# Editing a minibinder against a Rap1a immunity protein domain

The target is a Rap1a immunity protein domain-containing protein from Azonexaceae.

Target sequence: MKHLACLIALLLASSAHAYSGKELREDCQAAEAFFAQKKHTDPYDSVKSARCISYIAGFADGYAVGDYLSDKVGVKLNAFCLPAEGDMSFRLVRAVQAQLDRQPPNSSANTAATVAAALSNAFPCTETLERKK

Starting binder sequence: SPLEEVLEGMSPEQRENFEILLRIAARRMSPREAYLAFKFFFMNNGLLPKNFEDIASEIFELIAEIRRRQ

This is the structural model for those sequences.
């Protein structure tokens, strides 16, 4: 009984809700409205916009570390290549919005997979763009 | 201070919304999330200062003080 109760408590404690594709869509709609200078006075819109951009930036940072480490063992991922520019926030949000528009509204796609597809479509690597003749 | 100058330029409604954002940031925001939320808030309200980094540093000190008092 004690061991079963402890196991149940551990399972319940681990049921934290992951950032969903629905949440990403709603937050990035707020970010898009911000870039279009709509609905700009509510602090909760600033929170949603920041959450959208922070998720995408965190994904890109994690990928960059993974790509760097893979390259050290001779594996080139080349899933996407971000320009070494200053503020990429607008372009990242536009990429994700375009990907979400290509997906069914009720898609159960993983949120990270959605971002990966968005960045791959919007920021292909130079090697994939070069034409060999 | 750079933050005080921005606060003096706020309407009462803008100041109230800034205080709401401070409370949200103190409870649950990561540093990156808080930085962006305040940057967007100031841009949305036409208040983004030339040197936002100085403002951000002051805001992070306010967040830290609020967290110490809770």
């Amino acid at each position: 009984m004690k061991h079963l109760a402890c196991l149940i408590a551990l399972l319940l404690a681990s049921s934290a809700h992951a950032y969903s594709g629905k949440e990403l869509r709603e937050d990035c709609q707020a970010a898009e409205a911000f870039f279009a200078q709509k609905k700009h006075t509510d602090p909760y819109d600033s929170v949603k916009s920041a959450r959208c951009i922070s998720y995408i930036a965190g994904f890109a940072d994690g990928y960059a570390v993974g790509d760097y480490l893979s390259d050290k063992v001779g594996v080139k991922l080349n899933a996407f290549c971000l320009p070494a520019e200053g503020d990429m926030s607008f372009r990242l949000v536009r990429a994700v919005q375009a990907q979400l528009d290509r997906q069914p509204p009720n898609s159960s796609a993983n949120t990270a997979a959605t971002v990966a597809a968005a960045l791959s479509n919007a920021f292909p690597c130079t090697e994939t763009l070069e034409r060999k003749k | 201070s750079p933050l005080e100058e921005v606060l003096e330029g706020m309407s009462p409604e803008q100041r109230e919304n800034f205080e709401i954002l401070l409370r949200i940031a103190a409870r649950r925001m990561s540093p990156r999330e808080a930085y962006l939320a305040f940057k967007f808030f100031f841009m949305n309200n036409g208040l983004l200062p030339k040197n936002f980094e100085d403002i951000a540093s002051e805001i992070f000190e306010l967040i830290a003080e609020i967290r110490r008092r809770q």

All structures and binding outcomes here are computed predictions, with no experiment behind them.

## I24V

What happens when Ile24, in the binder's second helix, is shortened to valine?

I24V is predicted to diminish binding, so the starting design remains the incumbent, the best design so far. Valine keeps the branched, nonpolar character with one carbon fewer. Neither design is placed reliably on the target, so no particular contact can be blamed.

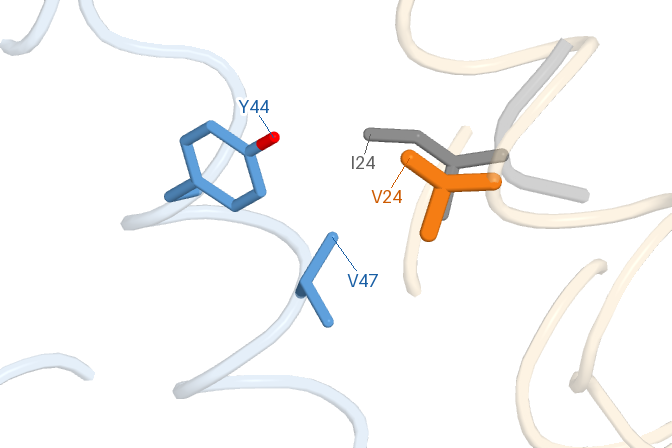
I24V is shown with target Tyr44 and Val47, with the old side chain in gray, the new one in orange and the target's residues in blue. Each close-up shows one of several predicted models, with close polar atoms joined by dashes; a bond that most other predictions lack is treated as absent in the text.

## N17Q

How does the binder fare when Asn17, in the same helix, becomes glutamine?

Predicted binding diminishes with N17Q, and the edit is dropped. Glutamine carries the same amide one methylene farther from the backbone. With the binding arrangement uncertain before and after, contacts offer no explanation.

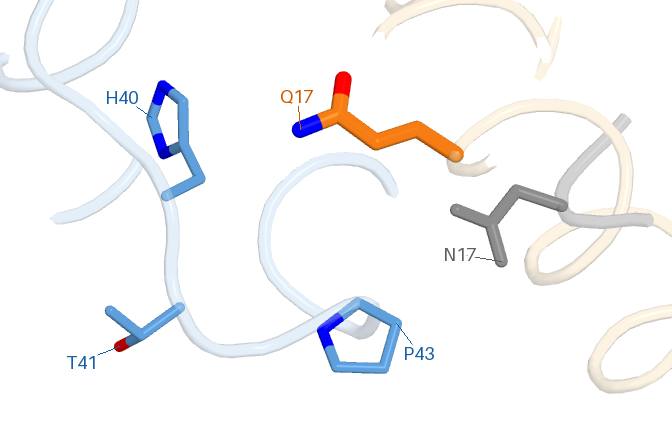
N17Q is shown with target His40, Thr41 and Pro43.

## R32F

What comes of replacing Arg32, in the binder's third helix, with phenylalanine?

This edit is expected to diminish binding, and the incumbent stays. A flexible, positively charged side chain gives way to a nonpolar ring. The lost charge may matter, but neither design yields a trustworthy complex in which to check.

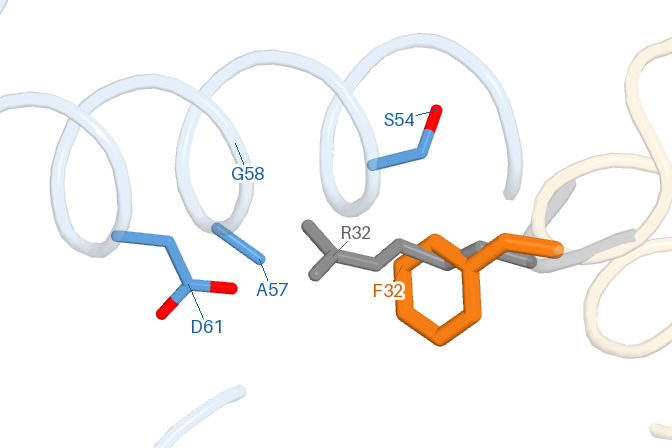
R32F appears alongside target Ser54, Ala57, Gly58 and Asp61.

## A37F

Suppose Ala37, in the binder's third helix, grows into phenylalanine. What follows?

The prediction is that A37F diminishes binding, so alanine is retained. An aromatic ring offers more surface to bury than a methyl group, but also needs much more room. Docking is uncertain for both designs, leaving the cause open.

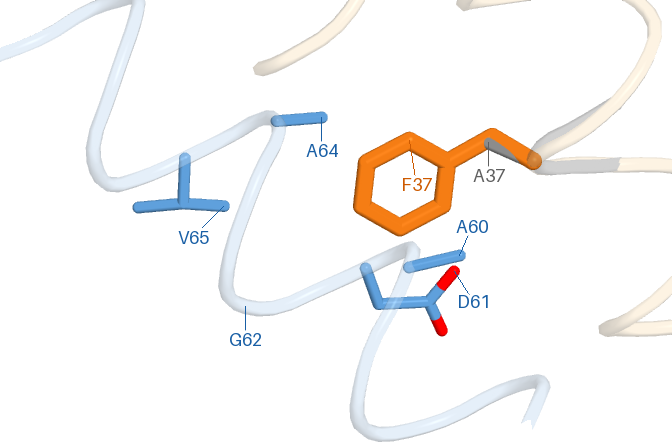
A37F is shown with target Ala60, Asp61, Gly62, Ala64 and Val65, with the old binder laid onto the new pose.

## R32H

How does histidine compare with the binder's Arg32?

R32H is predicted to diminish binding and is set aside. Histidine can form hydrogen bonds, but it is shorter than arginine and mostly uncharged at neutral pH. Either difference could count, though there are no dependable contacts on either side of the edit.

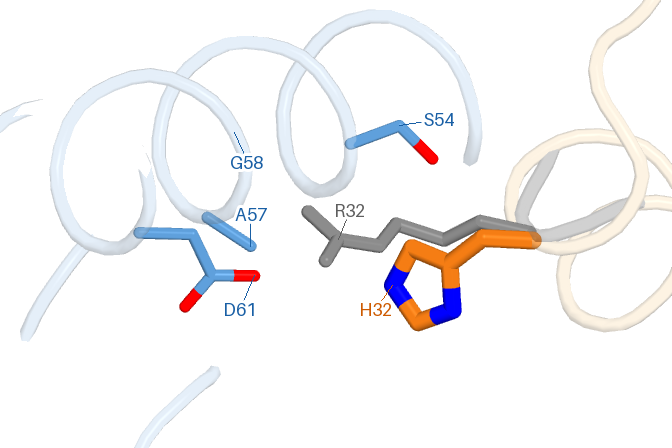
Target Ser54, Ala57, Gly58 and Asp61 are drawn with R32H.

## R32W

What if the binder's Arg32 becomes tryptophan?

Modelled binding diminishes with R32W, and arginine stays. This design is no more convincingly docked than the incumbent. Three rings of differing size and polarity have now lost to arginine, which suggests that its charge or flexible reach is useful here.

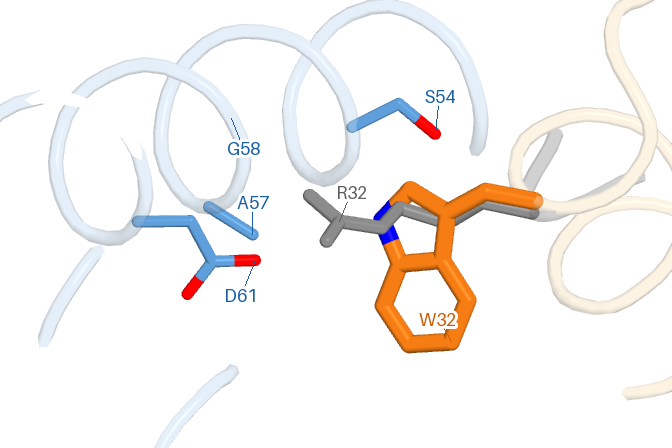
This view of R32W includes target Ser54, Ala57, Gly58 and Asp61.

## A37L

What is the effect of leucine in place of the binder's Ala37?

A37L is computed to diminish binding, leaving the incumbent unchanged. Leucine, like alanine, suits a helix, but it shares phenylalanine's added nonpolar bulk. The position may prefer a small residue, an inference that the uncertain complexes cannot confirm.

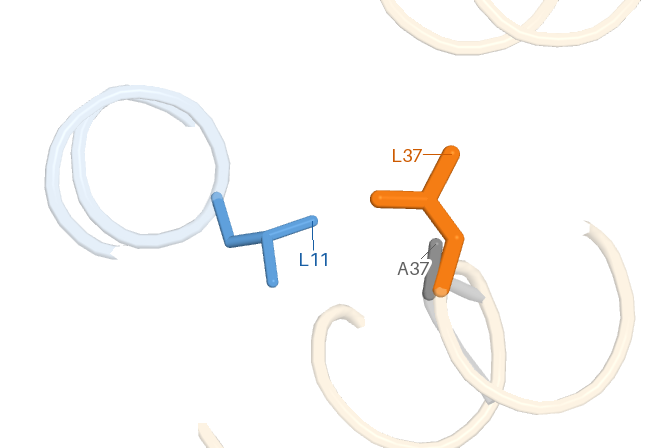
A37L is shown with target Leu11, with the old binder superimposed on the new pose.

## E33L

How does the design respond when Glu33, in the binder's third helix, becomes leucine?

Binding is predicted to diminish, so E33L is not carried forward. The edit exchanges a negative carboxylate for hydrocarbon, giving up the side chain's capacity for polar interactions. Neither design has a settled position on the target that would reveal a partner.

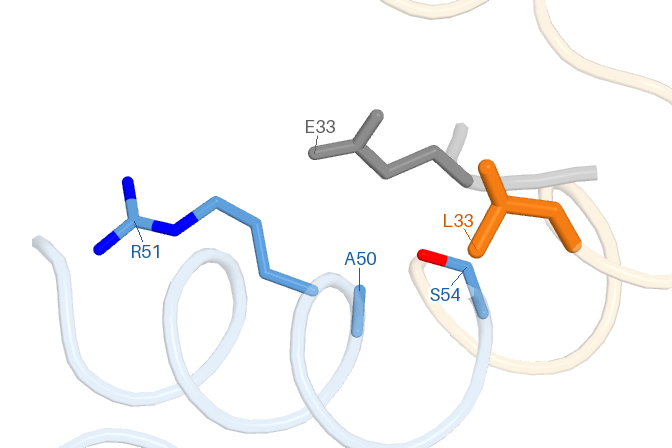
E33L is pictured with target Ala50, Arg51 and Ser54.

## I20K

What does lysine do in place of Ile20, in the binder's second helix?

I20K diminishes predicted binding, and isoleucine is kept. A charged amine is costly to bury where a nonpolar side chain would sit comfortably. That is only a possible reason, since the contacts of both designs are unreliable.

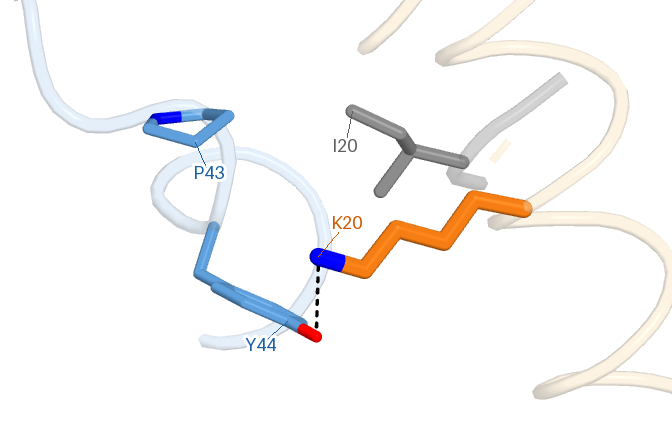
I20K appears with target Pro43 and Tyr44.

## N44L

Asn44 lies in the binder's third helix. What happens if it becomes leucine?

The edit is expected to diminish binding, and the starting design stands. Leucine has a similar branching pattern but no amide, so lost hydrogen bonding is a candidate cause. Without a credible complex for either design, this remains a guess.

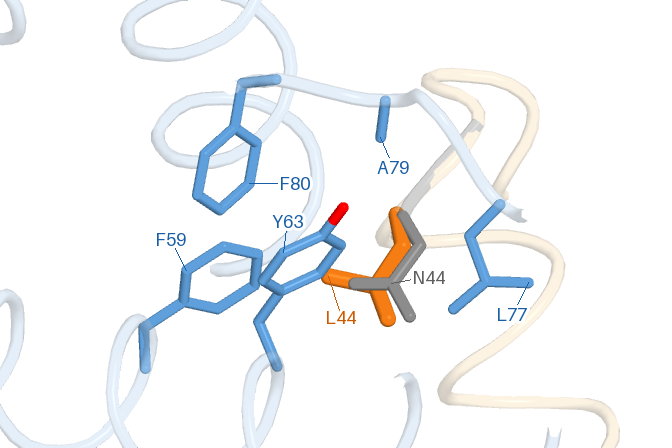
N44L is shown with target Phe59, Tyr63, Leu77, Ala79 and Phe80, with the old binder overlaid on the new pose.

## F41M

How does methionine serve in place of Phe41, in the binder's third helix?

F41M is predicted to diminish binding and is discarded. Both residues are hydrophobic, but a flat, rigid ring becomes a slender, flexible chain. The binder's placement stays uncertain, so contacts do not account for the result.

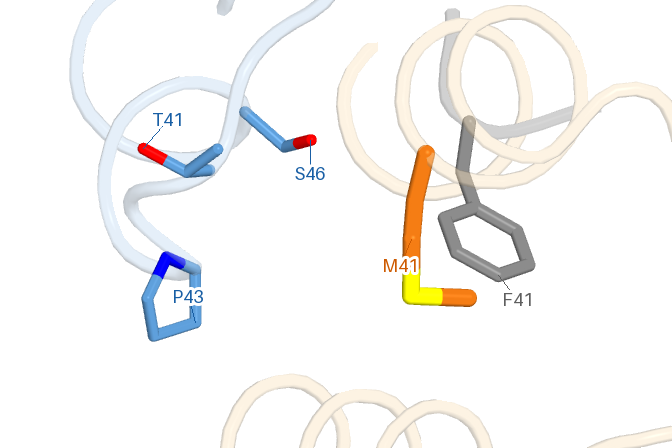
Target Thr41, Pro43 and Ser46 accompany F41M.

## M29L

What follows when Met29, in the loop between the binder's second and third helices, becomes leucine?

M29L is predicted to boost binding, and this design becomes the incumbent. The methionine version has no reliable placement, whereas the new design docks in a defined way, with Leu29 resting against target Val47. Leucine is a natural nonpolar partner for valine and has fewer rotatable bonds than methionine, so it may settle into that contact more readily.

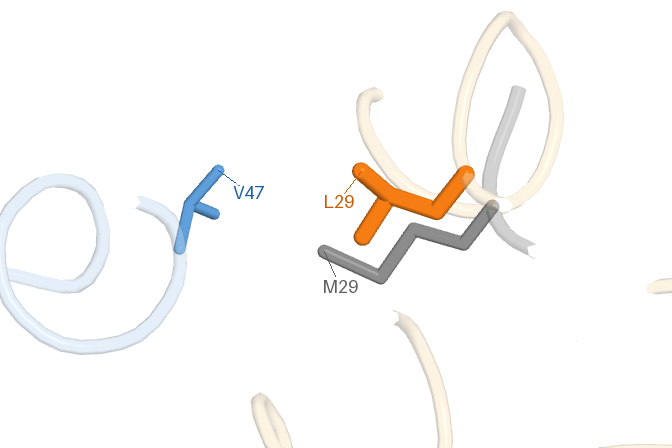
M29L is shown beside target Val47.

## L29V

What if the binder's new Leu29 is exchanged for valine?

Predicted binding diminishes sharply with L29V, so leucine stays. Leu29 touches target Val47, but with valine the whole binder loses its defined placement. Valine is shorter and branches closer to the backbone, and may fail to reach. Since methionine also trails leucine, shape seems to matter here beyond hydrophobicity alone.

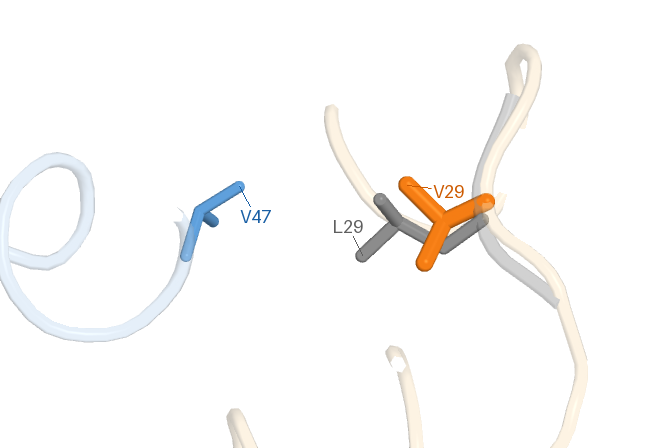
L29V is shown beside target Val47.

## R32S

How does the incumbent fare with serine in place of Arg32?

R32S is expected to diminish binding greatly and is rejected. In the incumbent, binder Arg32 lies against target Ser54 and Ala57 and forms a salt bridge with target Asp61. With serine, no dependable complex emerges. Serine lacks both the reach and the positive charge for that bridge. The ring residues tried on the starting design also lack this combination, which may explain their losses.

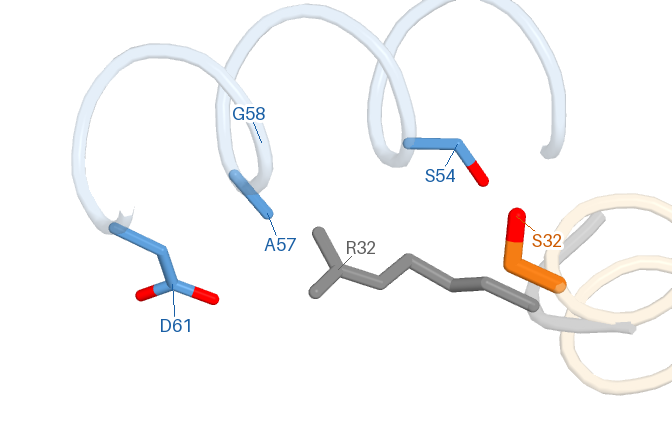
R32S is drawn with target Ser54, Ala57, Gly58 and Asp61.

## E33D

What results from shortening the binder's Glu33 to aspartate?

Modelled binding diminishes steeply, and Glu33 is retained. Glutamate sits against target Arg51, while the aspartate design cannot be placed with confidence. Both carry a negative charge, so charge alone appears insufficient. Glutamate's length or greater helix propensity may matter, and the earlier loss with leucine suggests that suiting a helix is not enough either.

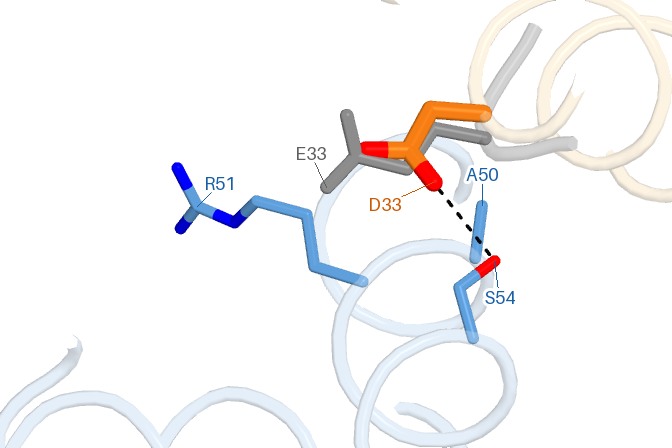
E33D appears with target Ala50, Arg51 and Ser54.

## N44M

What happens when methionine replaces the binder's Asn44?

N44M is predicted to diminish binding by a wide margin, so the incumbent holds. Asn44 contacts target Phe34 and His40 and makes a hydrogen bond to the backbone of that histidine. After the edit, the docking becomes uncertain. Methionine, like leucine before it, has no amide, so the hydrogen bond is plausibly what makes asparagine valuable.

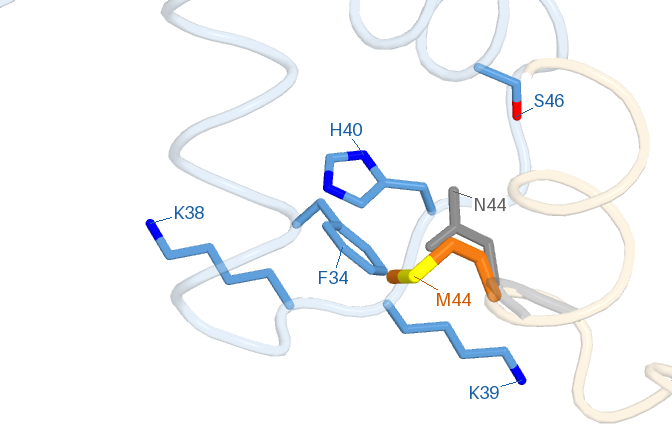
N44M is pictured with target Phe34, Lys38, Lys39, His40 and Ser46.

## M43V

How does the design change when Met43, in the binder's third helix, becomes valine?

M43V is predicted to boost binding greatly, and it joins M29L in a new incumbent. The binder residue leans on target Phe34 both before and after, so the contacts do not explain the size of the gain. One possibility is that compact valine meets the aromatic ring with less crowding, or gives up less freedom of movement on binding.

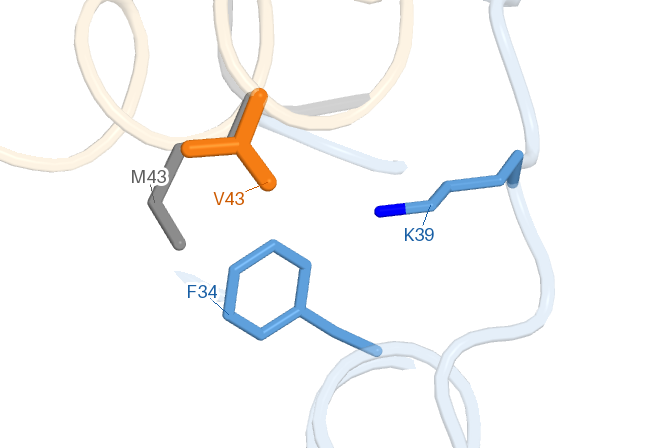
M43V is shown with target Phe34 and Lys39.

## F40I

What comes of putting isoleucine in place of Phe40, in the same binder helix?

This edit boosts predicted binding and is carried into the incumbent. Phe40 contacts target Phe34, Ser46, Ser49, Ala50 and Ile53. Ile40 keeps Phe34, Ser46 and Ser49 but no longer reaches Ala50 or Ile53. Nearby, binder Asn44 gains a contact with target Lys39 and loses its contact with target Phe34. The smaller side chain may let the helix seat more comfortably, even though it touches less of the target.

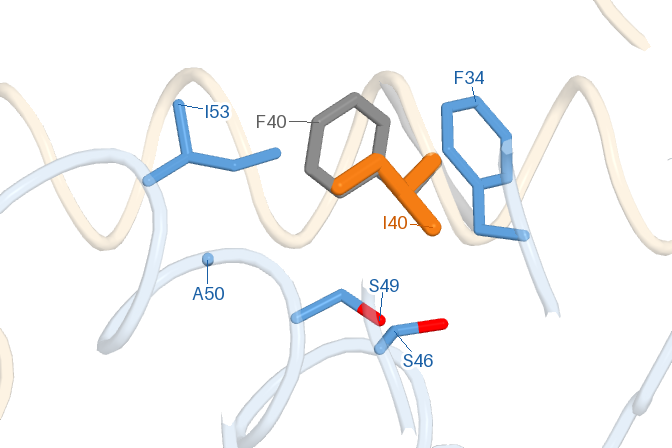
F40I is drawn with target Phe34, Ser46, Ser49, Ala50 and Ile53.

## E33R

What is the effect of reversing the charge of the binder's Glu33 with arginine?

E33R is computed to diminish binding severely, and the incumbent is unchanged. Arg33 still lies against target Arg51, as glutamate does, and adds a hydrogen bond to target Ser54. However, it brings like charges together, and their repulsion probably outweighs the new bond.

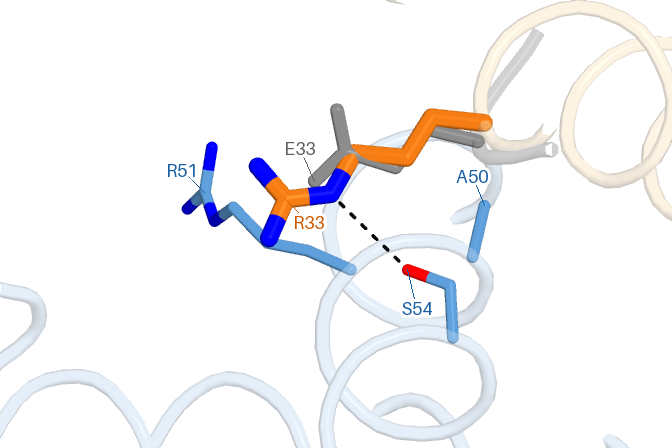
E33R is shown with target Ala50, Arg51 and Ser54.

## M29L, F40I and M43V together

The best design carries these three edits, which together are predicted to boost binding greatly over the start and give a confidently modelled interface.

Final binder sequence: SPLEEVLEGMSPEQRENFEILLRIAARRLSPREAYLAFKIFFVNNGLLPKNFEDIASEIFELIAEIRRRQ

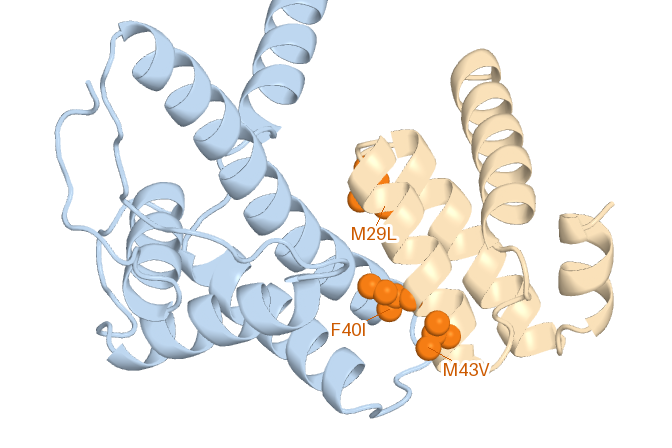
The whole final complex is shown with the target in pale blue, the binder in pale orange and the side chains that differ from the start as orange spheres.

The predictions favor a binder that covers target Pro43, Tyr44 and Val47 with mostly nonpolar side chains. Binder Asn17, Leu21 and Phe41 meet Pro43, Ile20 spans Pro43 and Tyr44, Ile24 spans Tyr44 and Val47, and Leu29 rests on Val47. At binder position 29, leucine is preferred to both methionine and valine.

Along the binder's third helix, they favor compact, branched hydrophobic residues at positions 40 and 43, against target Phe34. Binder Leu36 covers target Ala50 and Ile53, and binder Asn45 touches target Thr41, though neither position is tested by an edit. A backbone hydrogen bond also links binder Phe41 to target Ser46.

The favored polar residues are specific: binder Arg32 to reach target Asp61, binder Glu33 beside target Arg51, and binder Asn44 to bond with the backbone of target His40. On the binder, the predictions argue against rings or serine at 32, a shorter, nonpolar or positive residue at 33, and hydrophobic replacements at 44. More tentatively, because those designs lack reliable complexes, they also discourage lengthening Asn17, putting lysine at 20, trimming Ile24, enlarging Ala37 and trading the ring of Phe41 for methionine.